# An antibody Fv against a gammaproteobacterial lipoprotein

The target was a lipoprotein from Gammaproteobacteria.

Target sequence: MIAKWTAALLMGALAWGSCTAQAEEARPPVADKVVAYQGQQGLKVWTLRIGEAAAGEALLQVEGLDHDWDRLIHKVKVEKSARDSRYSTELNGSKYVILIVRDGWGELYLPGEQQTRQVAYSESLSSAGEPQAFLTDYLEQK

Starting Fv, with VH and VL each numbered sequentially: VH: QVQLLESGAVLARPGTSVKISCKASGFTFTKLDIHWVKQRPGQGLEWIGGNIPDKGKIMYDPKFQGRVTITADTSTSTVFMELSSLRSEDTAVYYCARLSRSDLDYWGQGTLVTVSS VL: DIQMTQSPSSLSASVGDRVTITCKASQDIRKRLSWYQQKPEKAPKSLIYYAFALRDGVPSRFSGSGSGTDYTLTISSLQPEDFATYYCLQFDSDGATFGGGTKVEIK

Here is the predicted structure of the unmutated complex.
Amino acid sequence: MIAKWTAALLMGALAWGSCTAQAEEARPPVADKVVAYQGQQGLKVWTLRIGEAAAGEALLQVEGLDHDWDRLIHKVKVEKSARDSRYSTELNGSKYVILIVRDGWGELYLPGEQQTRQVAYSESLSSAGEPQAFLTDYLEQK
Amino acid sequence: QVQLLESGAVLARPGTSVKISCKASGFTFTKLDIHWVKQRPGQGLEWIGGNIPDKGKIMYDPKFQGRVTITADTSTSTVFMELSSLRSEDTAVYYCARLSRSDLDYWGQGTLVTVSS
Amino acid sequence: DIQMTQSPSSLSASVGDRVTITCKASQDIRKRLSWYQQKPEKAPKSLIYYAFALRDGVPSRFSGSGSGTDYTLTISSLQPEDFATYYCLQFDSDGATFGGGTKVEIK
């Protein structure tokens, strides 16, 4: 009886301690809504603002590709201007703009592809997104 | 599930007014962006007016020249269109539709208004 | 005060044909254009928004393209259920304008 309770507590502590020991970044706050876009042939782009608004940070995931980035979650910088919003990550030590959005539609830039892919805001995809689940998927990504 | 249910068909005399309704369900009604569209028999679609989110107000096509009024009752999730000084050319089907950014994504079934003497 | 010129006003086609419908705007509408299908005695259905994006459940034989003032709806292989009237719509912060419509009839 006591050994079972102790083992359960230790396993709970190990799971908790594993998160604590490996989490160099605390679980940041997230926006209330995922903002999602659809492209052709099942292409989807998911975004979620994270952390303090002034930091200009978001998560970005592309889905429905025959590409190395399929379902990979990127932490990106978001740079807003009067004309557009630009989502960038680091690739080989340099800034790489993944997505440029204006007026509810945008262009996706994938490494190794010469042509951009068009995407448009999707209310249905955005409403289906779950911010905390998206963040959890990012934090658990290996 | 988004649904728009319009009021029933109307037979009206010239010079009178008609008020038709569009009851919304399946989405949050705090800012209902319902637009109205006219279609005469055998003719194309004509935009009448509706709430423009960027402007925060209802806009109308000038062709309706102050004869149309769009109002909303948020407690019943219903939008109304009133057309006054009815003429024979107002005989048409009147659709309500929800604006989603730049698209009318859900449509009511249409309300036939017949104006005859 | 944007004008939309849709062409052709009607066309006859056979099952399996490629059908192309165009809309021209009097000024740049920045891809704020949508396409609708309407069958007799039915409400219109939204097919495409932002000039190129398919609504959920719309068959992939439908596609949209264009920018600036010139926009196109294409049906790559016409099916029996596609005989209908098609409309474009531009919608911006100042209001909305439908194209005149294109009736697609069986040949």
């Amino acid at each position: 009886m006591i050994a079972k309770w102790t083992a359960a507590l230790l396993m709970g502590a190990l799971a908790w301690g594993s998160c604590t020991a490996q989490a160099e970044e605390a679980r940041p706050p997230v926006a209330d809504k995922v903002v999602a876009y659809q492209g052709q042939q099942g292409l989807k782009v998911w975004t979620l603002r994270i952390g303090e608004a002034a930091a200009g940070e978001a998560l970005l995931q592309v889905e429905g590709l025959d590409h190395d980035w399929d379902r990979l979650i990127h932490k990106v910088k978001v740079e807003k201007s009067a004309r557009d919003s630009r989502y960038s990550t680091e690739l080989n030590g340099s800034k790489y703009v993944i997505l440029i959005v204006r007026d509810g539609w945008g262009e996706l830039y994938l490494p190794g592809e010469q042509q951009t892919r068009q995407v448009a805001y999707s209310e249905s995809l955005s409403s289906a997104g779950e911010p905390q689940a998206f963040l959890t998927d990012y934090l658990e990504q290996k | 599930q988004v649904q728009l249910l319009e009021s029933g068909a109307v037979l009206a005399r010239p010079g009178t007014s008609v008020k038709i309704s569009c009851k919304a369900s399946g989405f949050t009604f705090t800012k209902l962006d319902i637009h109205w569209v006219k279609q005469r028999p055998g003719q194309g679609l004509e935009w009448i007016g509706g709430n423009i989110p960027d402007k925060g107000k209802i806009m109308y096509d000038p062709k309706f020249q102050g004869r149309v009024t769009i109002t909303a009752d948020t407690s019943t999730s219903t939008v109304f269109m009133e057309l006054s000084s009815l003429r024979s050319e107002d005989t048409a089907v009147y659709y309500c539709a929800r604006l989603s950014r730049s698209d009318l994504d859900y449509w009511g079934q249409g309300t036939l208004v017949t104006v005859s003497s | 005060d944007i004008q939309m010129t849709q062409s052709p006003s009607s066309l006859s086609a056979s099952v399996g044909d490629r059908v192309t419908i165009t809309c021209k705007a009097s000024q740049d509408i920045r891809k704020r254009l949508s396409w609708y299908q309407q069958k007799p005695e039915k409400a219109p259905k939204s097919l495409i928004y932002y000039a190129f994006a398919l609504r959920d459940g719309v068959p992939s034989r439908f596609s949209g393209s264009g920018s600036g003032t010139d926009y196109t709806l294409t049906i790559s292989s016409l099916q029996p259920e596609d005989f209908a009237t098609y409309y474009c719509l531009q919608f911006d912060s100042d209001g909305a304008t439908f194209g005149g419509g294109t009736k697609v009839e069986i040949k």

All structures and binding outcomes described here were computed, and none was measured.

## CDR-L2 and its surroundings

The first variant was VL Y50→W/L54→F. Y50 had hydrogen-bonded to the backbone of target D103 and packed against D103, G104, W105 and A120, while the L54 backbone bonded to target Q38. Under these mutations, the predicted interface became weaker than that of the starting design. No reliable pose emerged. Tryptophan is bulkier and lacks the tyrosine hydroxyl, but either mutation could have been responsible.

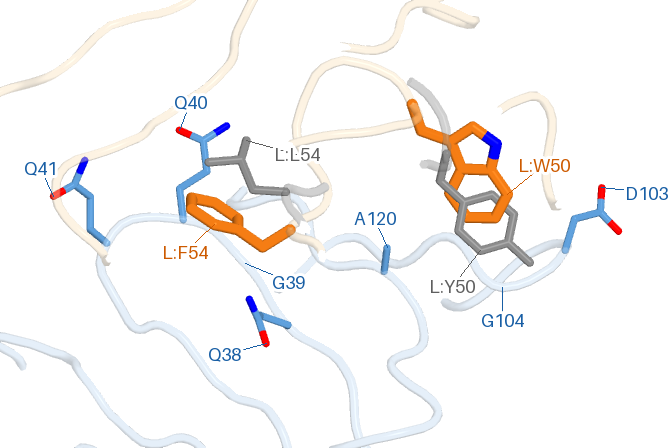
VL Y50→W/L54→F near target Q38, D103, G104 and A120, with old side chains gray, new ones orange and target residues blue. Dashes in these pictures mark polar contacts in a single prediction; only those that persist from model to model count as bonds in the text.

VL Y49→N/L54→Y changed L54 together with a framework tyrosine that hydrogen-bonded to target Q38 and the backbone of target Y121. Following this change, the complex showed impaired binding in the prediction, and its geometry was uncertain. Asparagine can form hydrogen bonds but may have been too short to reach the same partners.

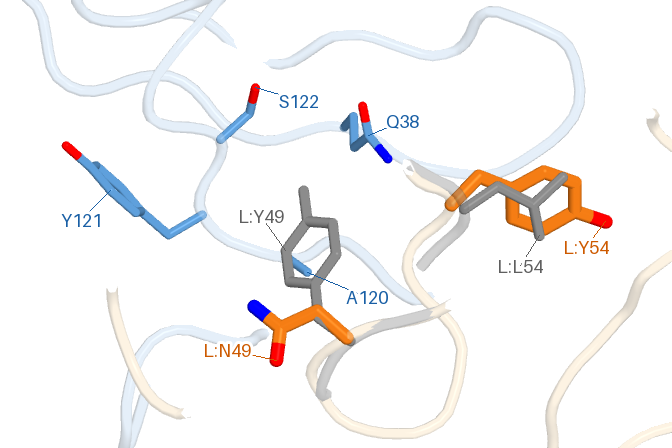
VL Y49→N/L54→Y laid onto the earlier pose, beside target Q38, A120 and Y121.

VL F52→T/D56→T replaced a ring lying against target W105, Q118, V119 and A120, and an aspartate hydrogen-bonded to target S124. Relative to the starting design, the pair weakened the predicted association. The Fv could not be placed reliably. Threonine offers much less packing surface than phenylalanine, although the loss of the carboxylate may also have mattered.

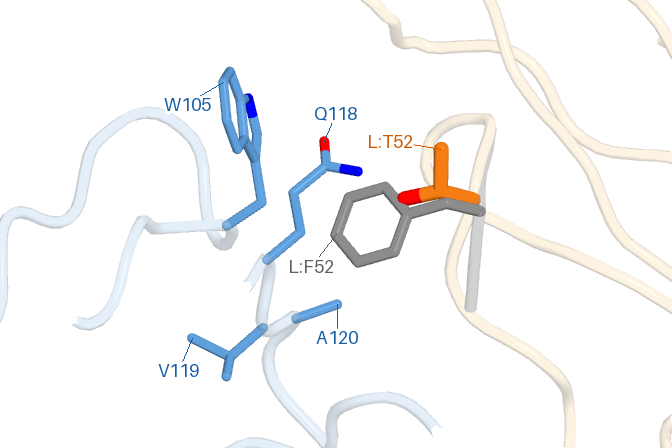
VL F52→T laid onto the earlier pose, beside target W105, Q118, V119 and A120.

VL Y49→M/F52→M put methionines in place of the tyrosine bonded to target Q38 and Y121 and the ring covering target Q118 to A120. With both introduced, the predicted affinity fell and no clear binding mode remained. Flexible, greasy chains apparently could not stand in for this pair of aromatics.

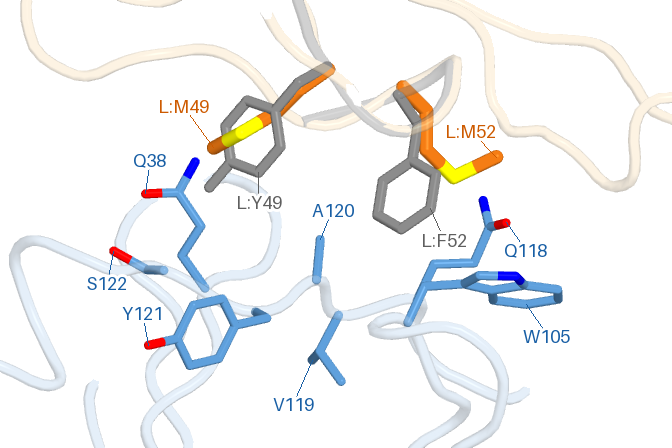
VL Y49→M/F52→M laid onto the earlier pose, near target Q38, W105 and Q118 to Y121.

VH R101→H/VL F52→L combined a change at the same ring with one in CDR-H3, where arginine packed against target Y121. When these were introduced, the modelled complex was weaker, with no dependable pose. Leucine kept the hydrophobicity of F52 without its flat face, but its effect could not be separated from that of the histidine.

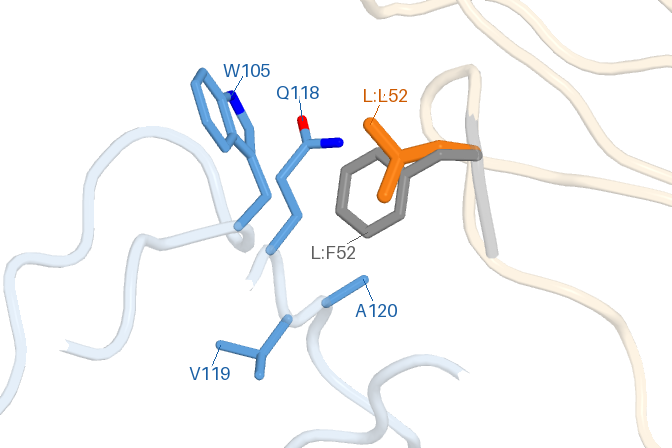
VL F52→L laid onto the earlier pose, against target W105, Q118, V119 and A120.

## CDR-L1 and target W105

VL K31→H replaced a lysine that packed against target W105 and hydrogen-bonded to target Q118. With histidine in place, the target was predicted to be engaged far better than by the starting design. H31 kept the W105 contact and gave up the hydrogen bond. Meanwhile VL F52 gained packing against target G39 and Q40, and VL A53 against target Q38. A compact, largely neutral ring may have suited the tryptophan and let CDR-L2 settle closer to the Q38 strand. This became the best design so far, and the mutation was carried forward.

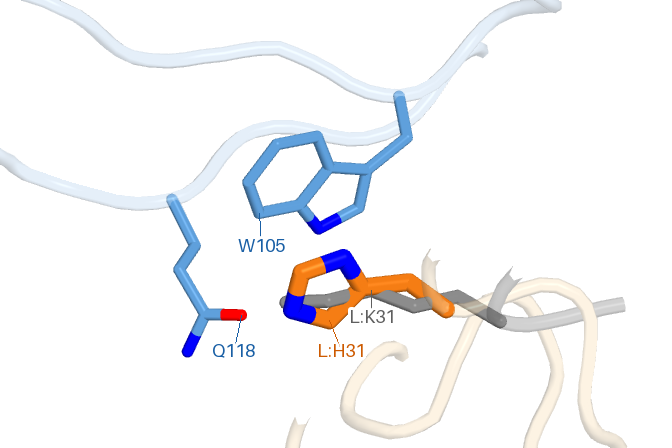
VL K31→H beside target W105 and Q118.

## Polar and aromatic contacts of VL

VL R32→L/D56→S altered a CDR-L1 arginine salt-bridged to target D103 and the aspartate bonded to target S124. Under these mutations, the predicted interface became far weaker than in the best design so far, and no trustworthy pose was found. Leucine cannot pair with a carboxylate and serine has less reach than aspartate, so either loss might have contributed.

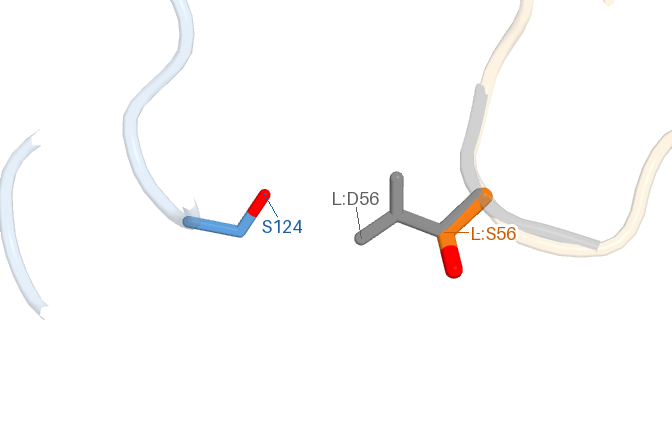
VL D56→S laid onto the earlier pose, next to target S124.

VL Y49→F removed only the hydroxyl from the tyrosine bonded to target Q38 and the Y121 backbone. Following this mutation, the complex showed severely impaired binding in the model and had no well-defined pose. Since the ring remained, the hydroxyl and its hydrogen bonds were probably what the site required.

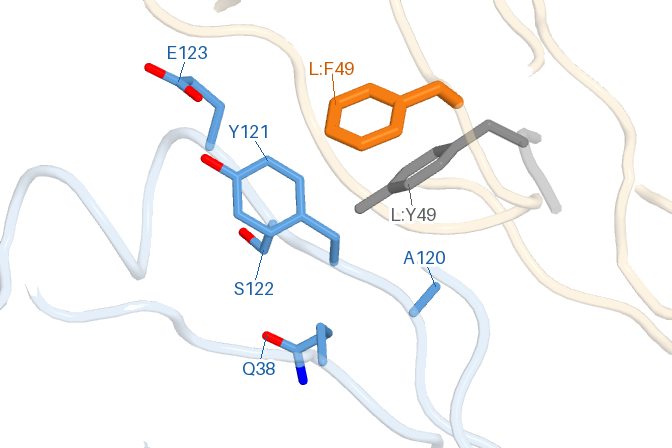
VL Y49→F near target Q38 and A120 to E123.

VL F52→V changed the ring that now lay across target G39, Q40, W105, Q118, V119 and A120. Relative to the best design so far, it greatly weakened the predicted association, leaving the placement of the Fv unresolved. A short, branched side chain presumably could not span so broad a patch of strands.

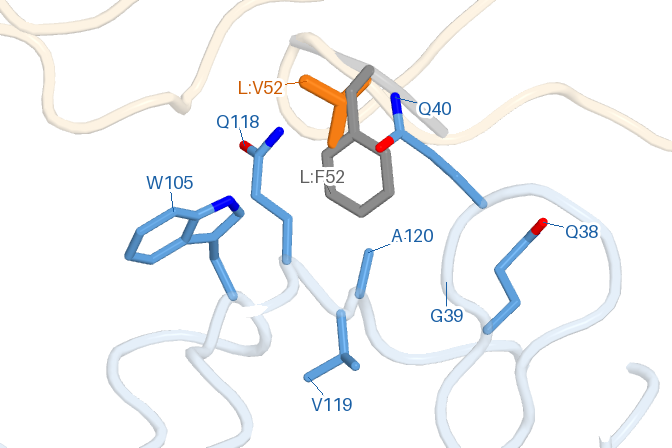
VL F52→V laid onto the earlier pose, facing target Q38 to Q40, W105 and Q118 to A120.

VL Y50→F/D56→K took the hydroxyl from the tyrosine bonded to the target D103 backbone and reversed the charge beside target S124. With the pair introduced, the computed affinity fell sharply, and no convincing pose remained. Both hydrogen bonds were plausibly disrupted, though neither mutation was tested alone.

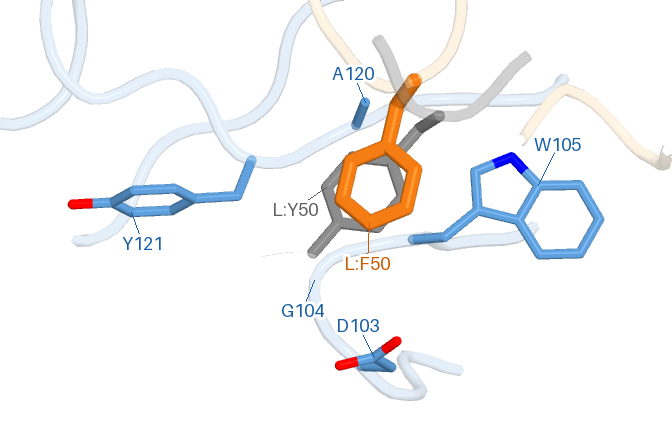
VL Y50→F beside target D103, G104, W105 and A120.

VL F52→Q offered a polar amide to the strands that the phenyl ring had covered. When it was introduced, the predicted complex was far weaker and its arrangement uncertain. Glutamine reaches farther than valine, and the poor showing of both suggested a need for a broad, flat, nonpolar surface.

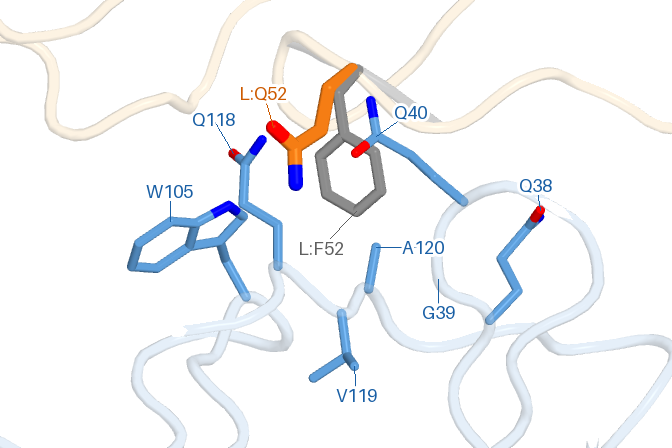
VL F52→Q laid onto the earlier pose, facing target Q38 to Q40, W105 and Q118 to A120.

## CDR-H3 and target Y121

VH R101→E reversed the charge of the residue packed against target Y121. With glutamate in place, the target was engaged about as well as by the best design so far, according to the prediction. E101 still packed against Y121, which suggested that the contact relied on the aliphatic stem common to both residues and cared little about charge. The mutation was not kept.

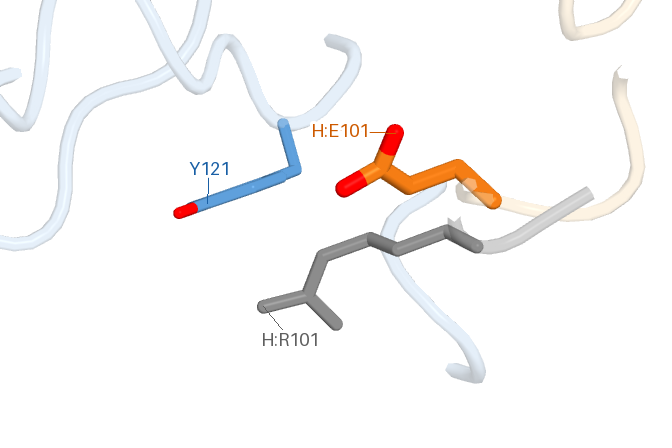
VH R101→E against target Y121.

## The VL tyrosines

VL Y49→F/Y50→M changed both neighboring tyrosines, the first bonded to target Q38 and Y121 and the second to target D103. Under these mutations, the modelled interface became far weaker, with no credible pose. Y49→F alone had already produced a large predicted loss, so little could be learned about methionine at position 50.

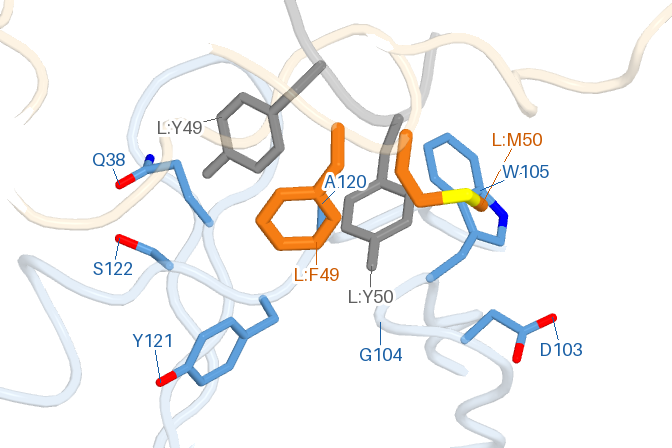
VL Y49→F/Y50→M near target Q38, D103 to W105, A120 and Y121.

VL Y49→V exchanged the tyrosine linking target Q38 and Y121 for a small hydrophobic residue. Following this mutation, predicted binding was greatly impaired and the Fv could not be positioned with confidence. Valine, like phenylalanine, had no side-chain group able to make those hydrogen bonds.

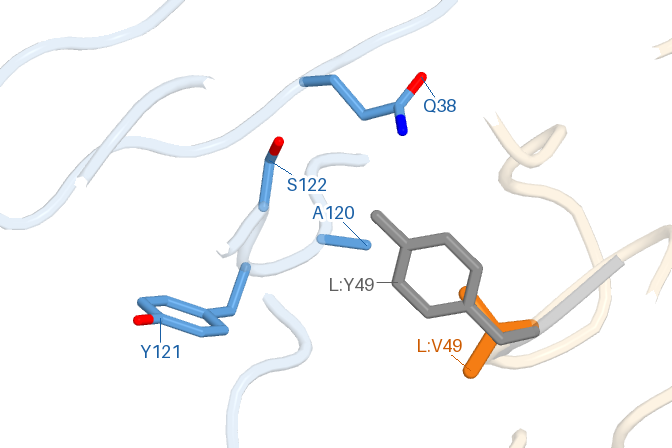
VL Y49→V laid onto the earlier pose, near target Q38, A120 and Y121.

## The VH loops

VH L32→H/R101→L changed a CDR-H1 leucine with no steady target contact and the arginine resting on target Y121. Relative to the best design so far, the pair strengthened the predicted association. L101 packed against Y121, while H32 made no consistent contact. VL Y49 gained packing against target A120, VL F52 lost its contact with target W105, and VH D105 no longer sat close to the like-charged target E123.

Leucine may have provided the nonpolar contact of the arginine or glutamate stem without bringing a charge, and easing the repulsion at E123 could have helped. An indirect effect of H32 remained possible, so neither mutation could be credited alone. Both were carried forward in the new best design so far.

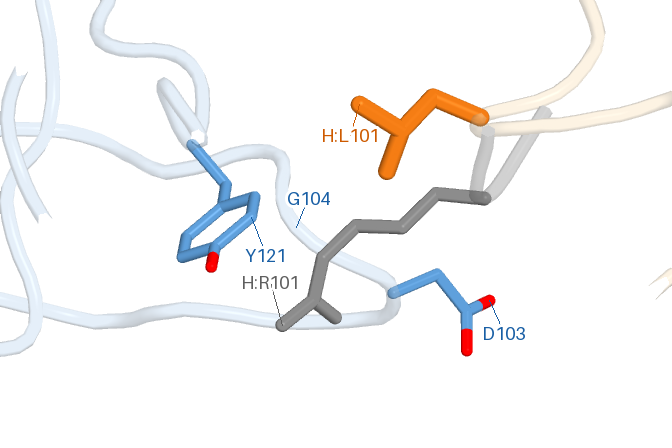
VH R101→L beside target Y121, D103 and G104.

## VL contacts with the target loop and strands

VL R32→K changed the arginine that formed a salt bridge with target D103 but also lay near the positively charged target R102. With lysine introduced, the predicted affinity held roughly steady. K32 only grazed D103, so a close salt bridge seemed dispensable, at least while the positive charge remained. Arginine was retained.

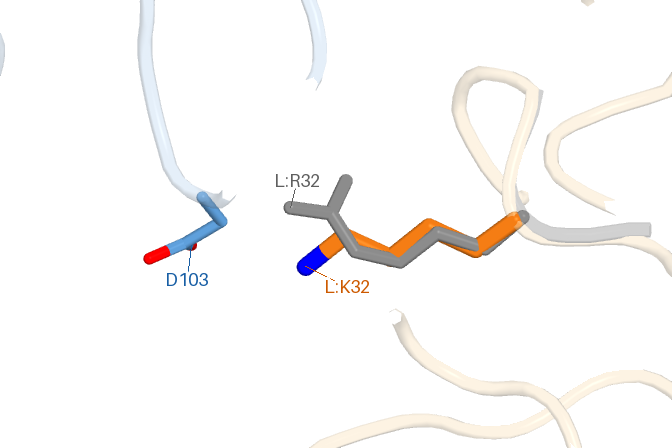
VL R32→K next to target D103.

VL Y49→S/F52→V shortened the tyrosine touching target Q38, A120 and Y121 and the phenylalanine lying across target G39, Q40 and Q118 to A120. When both were introduced, the computed complex was far weaker and lacked a reliable pose. Serine's hydroxyl probably could not reach as far as tyrosine's, though F52→V had been very costly even alone.

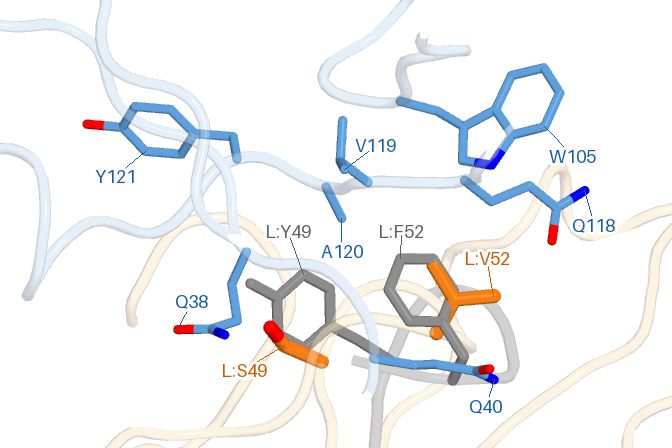
VL Y49→S/F52→V near target Q38, Q40, W105 and Q118 to Y121.

## The interface as a whole

The best design overall carried VH L32→H/R101→L and VL K31→H. It was predicted to bind far better than the starting Fv, although its modelled interface was only moderately confident.

Final Fv: VH: QVQLLESGAVLARPGTSVKISCKASGFTFTKHDIHWVKQRPGQGLEWIGGNIPDKGKIMYDPKFQGRVTITADTSTSTVFMELSSLRSEDTAVYYCARLSLSDLDYWGQGTLVTVSS VL: DIQMTQSPSSLSASVGDRVTITCKASQDIRHRLSWYQQKPEKAPKSLIYYAFALRDGVPSRFSGSGSGTDYTLTISSLQPEDFATYYCLQFDSDGATFGGGTKVEIK

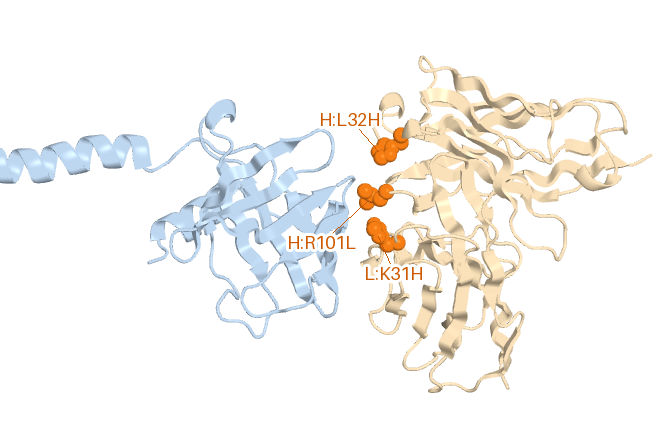
The final complex, with the target pale blue, the binder pale orange and side chains that differ from the start as orange spheres.

The predictions favored an interface carried mainly by VL aromatics lying against the target's strands. VL 49 needed tyrosine, apparently to hold a hydroxyl within reach of target Q38 and the Y121 backbone. VL 52 favored the flat phenylalanine ring over target G39, Q40 and Q118 to A120. At VL 31, histidine against target W105 was strongly preferred to lysine.

Other positions were more permissive. VH 101 accepted either charge beside target Y121, and the best result there came with leucine, accompanied by VH H32. VL 32 accepted arginine or lysine near target D103. VL Y50, L54 and D56 were best left in place, although they were changed only in pairs and their individual importance remained uncertain. Above all, the predictions argued against removing the VL Y49 hydroxyl or replacing the VL F52 ring with a smaller or polar side chain.